The binder covered a patch of strands and loops on the bacterial copper chaperone PCu(A)C, a surface rich in methionines, with aromatic and charged side chains among them. The starting design, a 93-residue minibinder, met it with helices 1 and 3. All structures and binding effects described here were computed, and none was measured.

Target sequence: MKHLVAAFILICGSVSAQSYQLGDLTITDAFSYPTTGRSGAGYFTLSNEGAADALLGVEADYPKVMLHKSMMKDGVMTMEHQMRVVVPTQGQIEFAPGGYHVMFMGLKEGWGVGDDIKATLIFETSGSLDVTFKVIERP

Starting binder: DDEGLTPEEREQRRKVRQEFAILHAEFTQLFADFEDGDDSPELLREIRKFQADFERFVRRVGGRLVTEEELEQFRAFKRSLERLQREYKERNA

Co-folded model of the target and the binder:
């Protein structure tokens, strides 16, 4: 039973007040962690109360931005580019460490706590949605 | 596996999973830097530091506090770090 984790997530989501909507799609809890390297990752929860849709990509002011999924393949963890991430009708997809993430690459400078990372999510049928990932402290 | 755990043990399990998620996020950044062609000595030092941190984490994790699926993920993650270091050395030999 994972109710303790769910309770923490619900509390954080309520405090953030950073909910983004595009039609029946909702993005909540958009965040990143600090990075001093050339790459950063974005996470969020995507909910859909309408017809099935798909996230096709993300655009941002970085040389390369990709949808990735961490997965176990041939006994090792890899990260694979995702051409399409389906969000089913009445469904939810979580972008979280160890799973789906947005990969921002070619950073000229790192990210610090409190930074805003602006991006545009591109959906197959619903259109585009501007989202800001807030860089937060690692728990 | 959650059955028979005390409230304190359940809280420890939650913290272990949270810590593993954070380690996974850190690995994601290092892996992306390597795949993007970073060949700096700083990246190698960060990979080695991360591997030491991960190995320390695994030693702290007790058997009752993780599932068999999570243990498999730990093993796969360890193999990924070893592969990354090997490929880094081959690229920069």
């Amino acid at each position: 039973m994972k109710h303790l984790v769910a309770a923490f997530i619900l509390i954080c989501g309520s405090v953030s007040a950073q909910s983004y909507q595009l039609g029946d799609l909702t993005i909540t809890d958009a965040f990143s962690y600090p990075t001093t390297g050339r790459s950063g990752a974005g996470y969020f929860t995507l909910s859909n109360e309408g017809a099935a849709d798909a996230l096709l990509g993300v655009e941002a002011d970085y040389p390369k931005v990709m949808l990735h999924k961490s997965m176990m393949k041939d006994g090792v963890m890899t990260m694979e580019h995702q051409m399409r991430v389906v969000v089913p009708t009445q469904g939810q997809i979580e972008f979280a460490p160890g799973g789906y993430h947005v990969m921002f690459m070619g950073l000229k400078e790192g990210w610090g706590v409190g930074d805003d990372i602006k991006a545009t999510l591109i959906f197959e049928t619903s259109g585009s949605l501007d989202v800001t990932f807030k860089v937060i402290e690692r728990p | 596996d959650d059955e028979g755990l005390t409230p304190e043990e359940r809280e420890q399990r939650r913290k272990v999973r949270q810590e593993f998620a954070i380690l996974h996020a850190e690995f994601t950044q290092l892996f992306a830097d390597f795949e993007d062609g970073d060949d700096s000595p700083e990246l190698l030092r960060e990979i080695r530091k991360f591997q030491a941190d991960f190995e320390r984490f695994v030693r702290r994790v007790g058997g009752r506090l993780v599932t068999e699926e999570e243990l498999e993920q730990f093993r796969a993650f360890k193999r990924s770090l070893e592969r990354l270091q090997r490929e880094y050395k081959e690229r920069n030999a």

## Trial 1: positions 25, 29 and 72

Swapping alanine 25 to serine, glutamine 29 to tyrosine and glutamate 72 to valine was predicted to be affinity-enhancing. On helix 1, Gln29 had only grazed the target, whereas Tyr29 lay against its Tyr33, Thr35, Gly40 and Ala41 and hydrogen-bonded to its Ser32 and nearby backbone. Ser25 added a hydrogen bond to target Arg138, while Val72 kept helix 3 against target Met72. Tyrosine's ring and hydroxyl plausibly suited this site, though no swap was tested alone. This design became the running best.

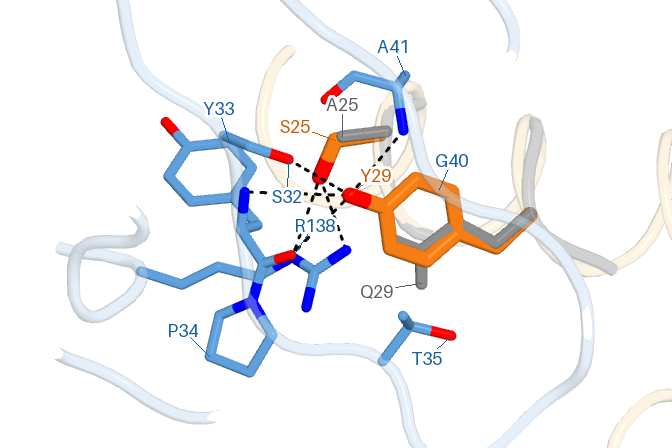
Glutamine 29 to tyrosine and alanine 25 to serine (old side chains gray, new orange), with target Ser32, Tyr33 and Arg138 (blue). Dashes in these pictures mark polar contacts in a single prediction; the description keeps to bonds found in a majority of the models.

## Trial 2: positions 29 and 79

What tyrosine 29 to leucine and arginine 79 to glutamate produced was weaker predicted binding. Leu29 still touched target Gly40 and Ala41 but lost the hydroxyl's hydrogen bonds, a likely cost. Binder position 79 went from marginal contact to none that lasted.

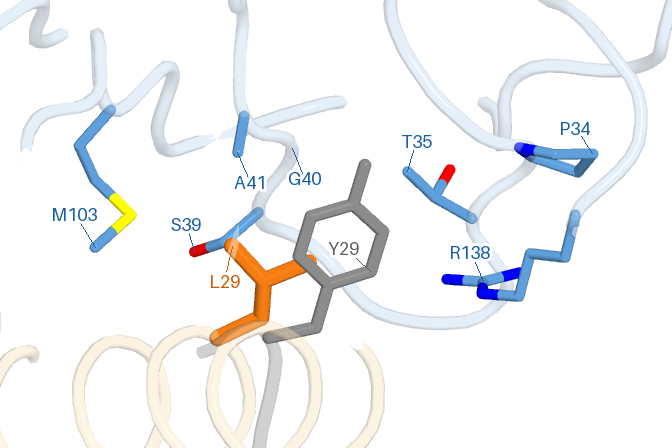
Tyrosine 29 to leucine, with target Ser39, Gly40 and Ala41.

## Trial 3: positions 77 and 79

Following phenylalanine 77 to leucine and arginine 79 to threonine, modelled affinity fell sharply from the running best. Leu77 kept the contact with target Met77, and Thr79 settled against target Val76. Several helix 1 contacts disappeared, but the local changes hardly explained so large a drop.

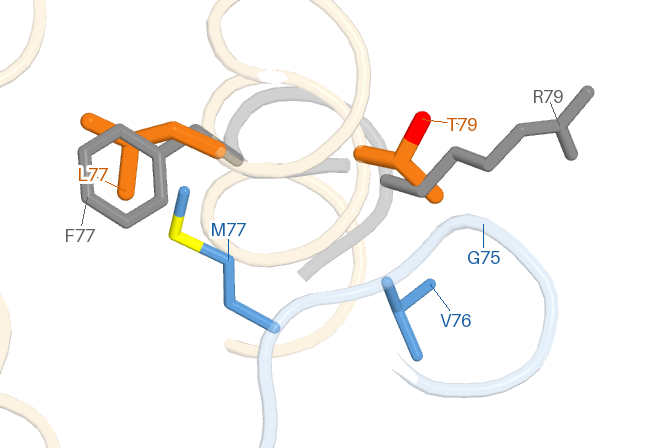
Arginine 79 to threonine and phenylalanine 77 to leucine, with target Gly75, Val76 and Met77.

## Trial 4: position 22

Checked computationally, isoleucine 22 to phenylalanine looked like a downgrade. The ring kept isoleucine's contacts with target Arg138 and Pro139 and also reached target Tyr33. However, binder Ser25 lost its hydrogen bond to Arg138, suggesting that the extra bulk disturbed its neighbors.

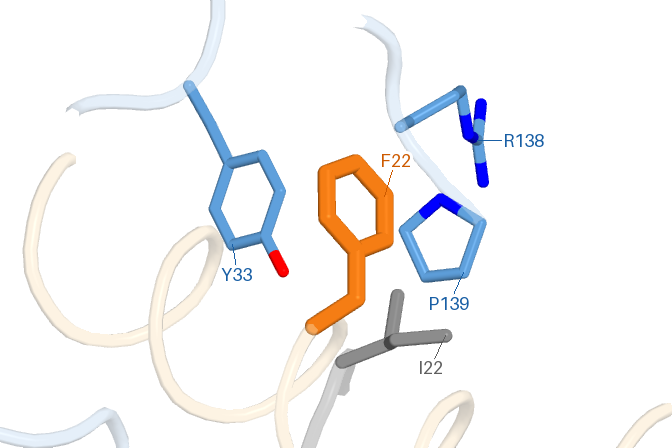
Isoleucine 22 to phenylalanine, with target Tyr33, Arg138 and Pro139.

## Trial 5: positions 26 and 31

Glutamate 26 to aspartate with phenylalanine 31 to isoleucine was predicted to be strongly affinity-reducing. Asp26 formed a salt bridge with target Arg138, where glutamate had simply rested, but Ile31 lost the ring's contact with target Thr78. Binder Ser25 and Tyr29 also gave up hydrogen bonds, perhaps outweighing the new charge pair.

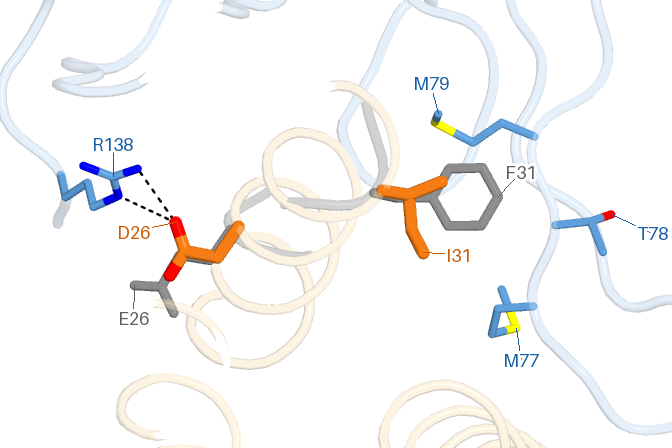
Phenylalanine 31 to isoleucine and glutamate 26 to aspartate, with target Thr78, Met79 and Arg138.

## Trial 6: positions 77 and 83

Phenylalanine 77 to leucine and arginine 83 to lysine produced weaker predicted binding. Leu77 only brushed target Met77, against which phenylalanine had packed, while Lys83 stayed as peripheral as arginine. Looser packing around that methionine may have contributed.

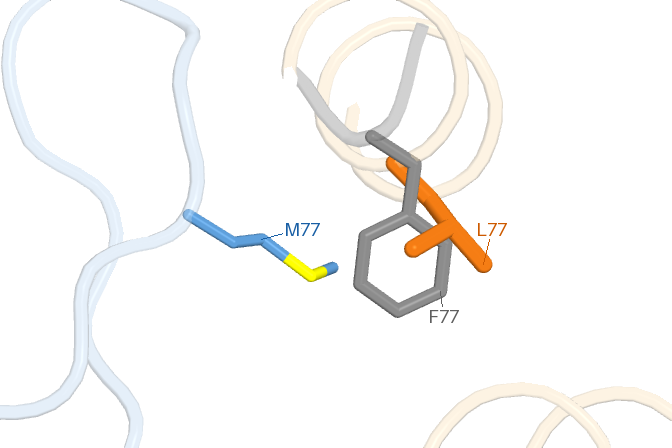
Phenylalanine 77 to leucine, with target Met77.

## Trial 7: position 28

After threonine 28 to isoleucine, computed affinity increased. Both side chains lay against target Met79 and His101, although the contact with target Met103 lapsed. Replacing a hydroxyl with hydrocarbon probably suited these largely nonpolar surroundings, and binder His24 gained a hydrogen bond to target Ser70. Ile28 joined the running best.

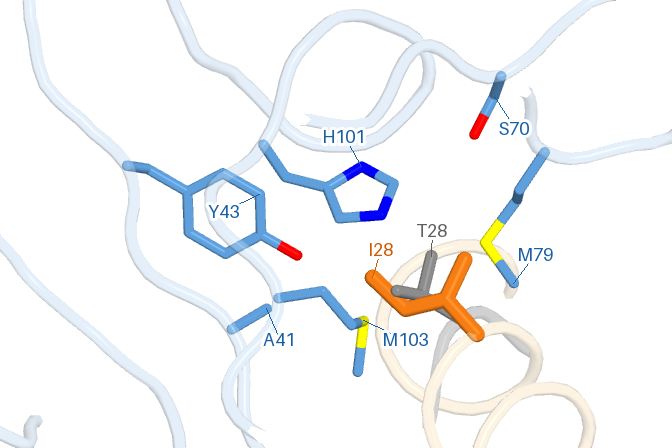
Threonine 28 to isoleucine, with target Met79, His101 and Met103.

## Trial 8: positions 32 and 79

In the model, alanine 32 to tyrosine with arginine 79 to leucine looked like a step backward. Ala32 had touched only target Met103, while Tyr32 spread further and hydrogen-bonded to target His68 and His101. Leu79, however, lost arginine's hydrogen bond to the backbone of target Gly75. Extra contacts at one position did not guarantee a better design.

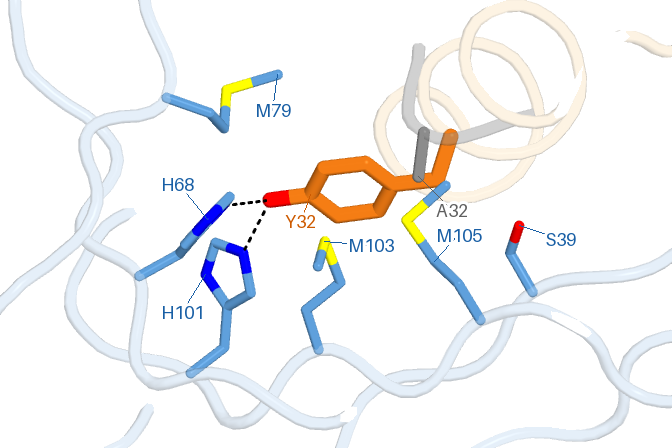
Alanine 32 to tyrosine, with target His68, His101 and Met103.

## Trial 9: positions 46 and 77

The prediction for glutamate 46 to arginine with phenylalanine 77 to isoleucine was enhanced affinity. Ile77 preserved the packing against target Met77. On helix 2, Arg46 just reached target Gly37, where glutamate had made no lasting contact, and binder Asp33 and Asp36 engaged that same loop more fully. Either swap could have been responsible, and both entered the running best.

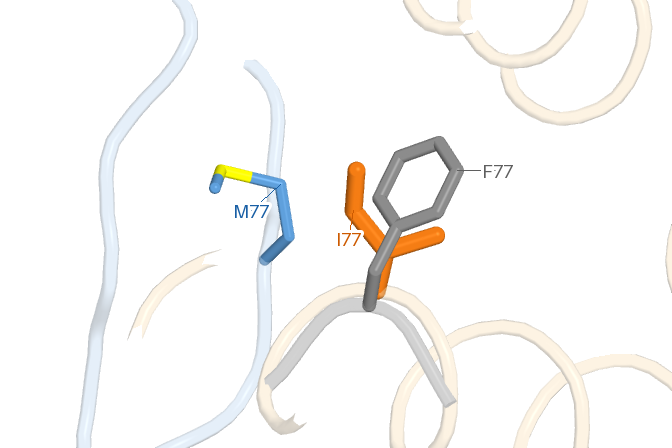
Phenylalanine 77 to isoleucine, with target Met77.

## Trial 10: positions 26 and 37

Glutamate 26 to tyrosine and glycine 37 to glutamate left predicted binding essentially unaltered. Tyr26 leaned on target Arg138 as glutamate had, suggesting that charge was dispensable there, and binder loop position 37 still only skimmed target Arg38. Neither swap was kept.

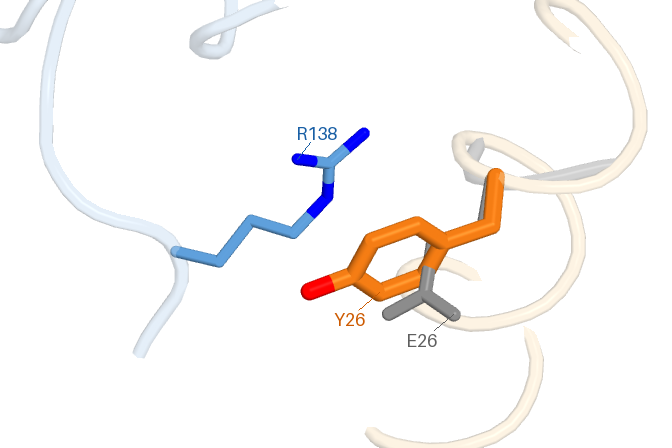
Glutamate 26 to tyrosine, with target Arg138.

## Trial 11: positions 24, 29 and 76

With histidine 24 to glutamine, tyrosine 29 to lysine and alanine 76 to methionine, expected affinity decreased. Gln24 lost the hydrogen bond to target Ser70. Lys29 bonded to the backbone of target Pro34 but replaced little of tyrosine's network, and Met76 lost alanine's backbone pairing with target Met77. Any of these losses could have mattered.

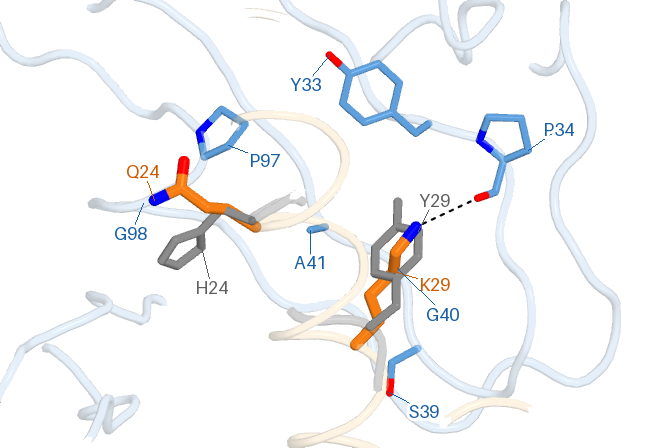
Tyrosine 29 to lysine and histidine 24 to glutamine, with target Pro34, Gly40 and Pro97.

## Trial 12: positions 24, 29 and 36

When modelled, histidine 24 to glutamine, tyrosine 29 to lysine and aspartate 36 to glutamine looked like a major downgrade. The binder sat differently, with Gln24 and Lys29 largely disengaged. Gln36 met target Tyr33 and Arg138, whereas aspartate had held target Arg38, Met105 and Gly106. Removing several anchors together probably undermined the original placement.

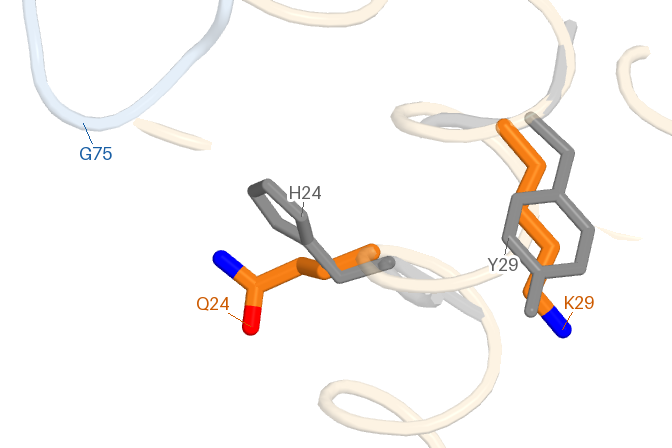
Tyrosine 29 to lysine and histidine 24 to glutamine, with target Gly75 and the old binder overlaid on the new pose.

## Trial 13: positions 21, 29 and 36

Alanine 21 to threonine, tyrosine 29 to arginine and aspartate 36 to glutamate were together computed to be strongly affinity-reducing. Thr21 gained packing against target Tyr33 and Pro97, and Glu36 formed a salt bridge with target Lys64 in place of Arg38. Arg29 traded tyrosine's hydrogen bonds for a bond to target Thr35 and brought positive charge near target Arg138, a likely source of repulsion.

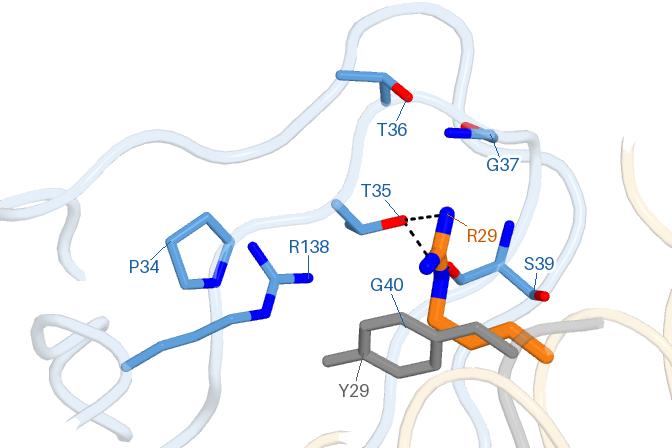
Tyrosine 29 to arginine, with target Thr35, Ser39 and Arg138.

## Trial 14: positions 36 and 80

What aspartate 36 to alanine and serine 80 to aspartate produced was weaker modelled binding. Ala36 lost hold of the target, including the salt bridge to its Arg38, and Asp80 lost serine's hydrogen bond to the backbone of target Met77. Both polar links were plausibly useful.

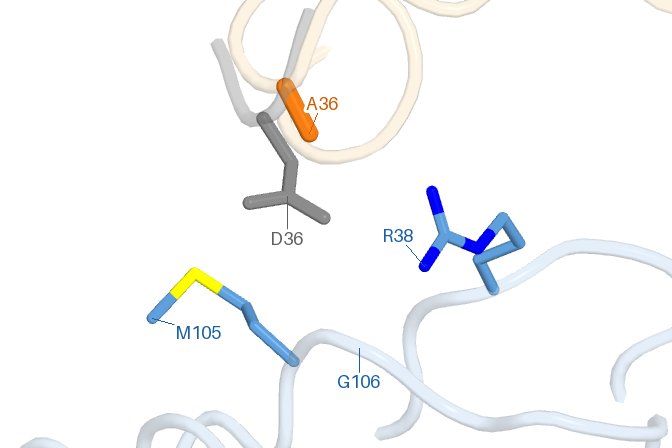
Aspartate 36 to alanine, with target Arg38, Met105 and Gly106.

## Trial 15: position 28

Following isoleucine 28 to tyrosine, predicted affinity dropped far below the running best. Tyr28 retained isoleucine's partners and added hydrogen bonds to target Ser70, Gly98 and Gly99. Yet binder His24 lost packing and Tyr29 lost its bond to target Ser32, suggesting that the ring was too large for this site.

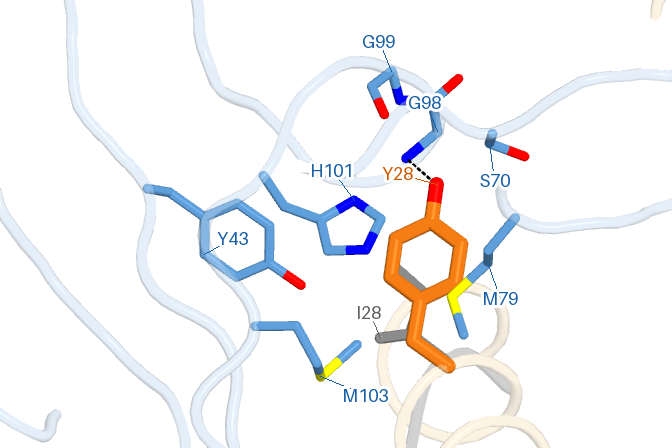
Isoleucine 28 to tyrosine, with target Ser70, Met79 and His101.

## Trial 16: position 31

Checked computationally, phenylalanine 31 to leucine looked like a wash. Leu31 lost target Thr78 but stayed against target Met79, so an aromatic ring seemed unnecessary here. The running best kept Phe31.

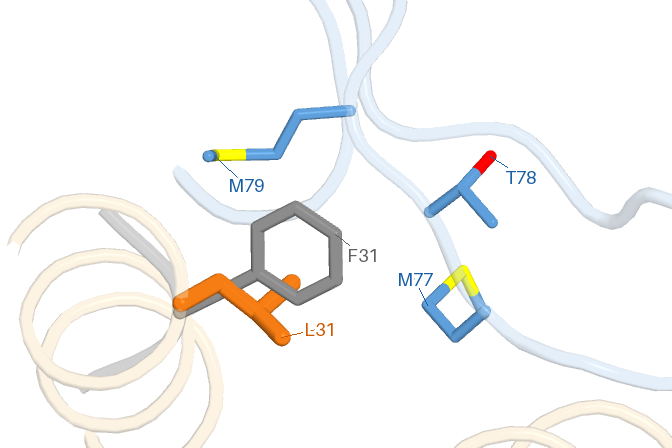
Phenylalanine 31 to leucine, with target Thr78 and Met79.

## Trial 17: positions 25, 32 and 36

Serine 25 to tyrosine, alanine 32 to threonine and aspartate 36 to isoleucine were predicted to be strongly affinity-reducing. Thr32 touched more of the target than alanine had. Tyr25, however, lost the hydrogen bond to target Arg138, and Ile36 the salt bridge to target Arg38. Packing against these arginines seemed a poor substitute for bonding to them.

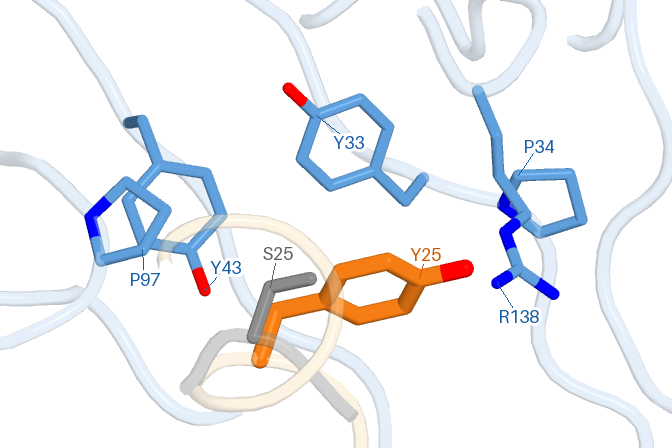
Serine 25 to tyrosine, with target Tyr33, Pro97 and Arg138.

## What the predictions favored

The best design carried Ser25, Ile28, Tyr29, Arg46, Val72 and Ile77, from trials 1, 7 and 9. It was predicted to bind far better than the start, with a confidently modelled interface.

Final binder: DDEGLTPEEREQRRKVRQEFAILHSEFIYLFADFEDGDDSPELLRRIRKFQADFERFVRRVGGRLVTEEELVQFRAIKRSLERLQREYKERNA

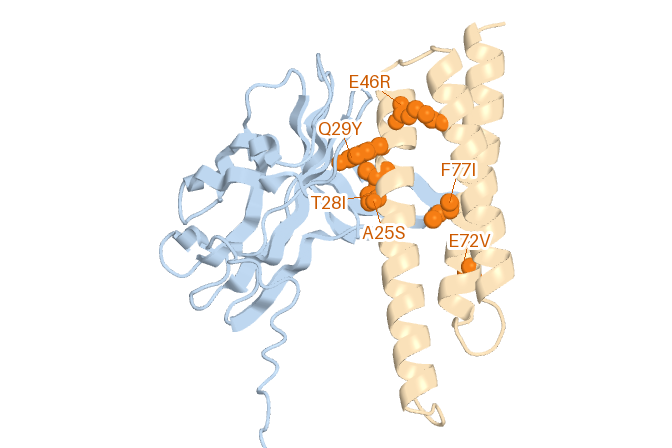
The final complex, with the target pale blue, the binder pale orange and side chains that differ from the start as orange spheres.

Helix 1 carried most of the interface. The predictions favored a medium-sized hydrophobic side chain at binder position 28, the only gain traced to a single swap, and tyrosine at 29, which both packed and hydrogen-bonded. Combined swaps gave less direct support to His24, Ser25 and Asp36 as polar partners for target Ser70, Arg138 and Arg38, respectively.

On helix 3, the favored design set small Ala76 and Ser80 and hydrophobic Ile77 around target Met77, with Arg79 reaching the target's backbone. Elsewhere, the binder tolerated tyrosine at 26 and leucine at 31.

The predictions argued against aromatic bulk at binder positions 22 and 28. They also disfavored combinations that put positive charge at 29, put leucine at 77 or replaced Asp36. New contacts tended not to pay when they came at the expense of established ones nearby.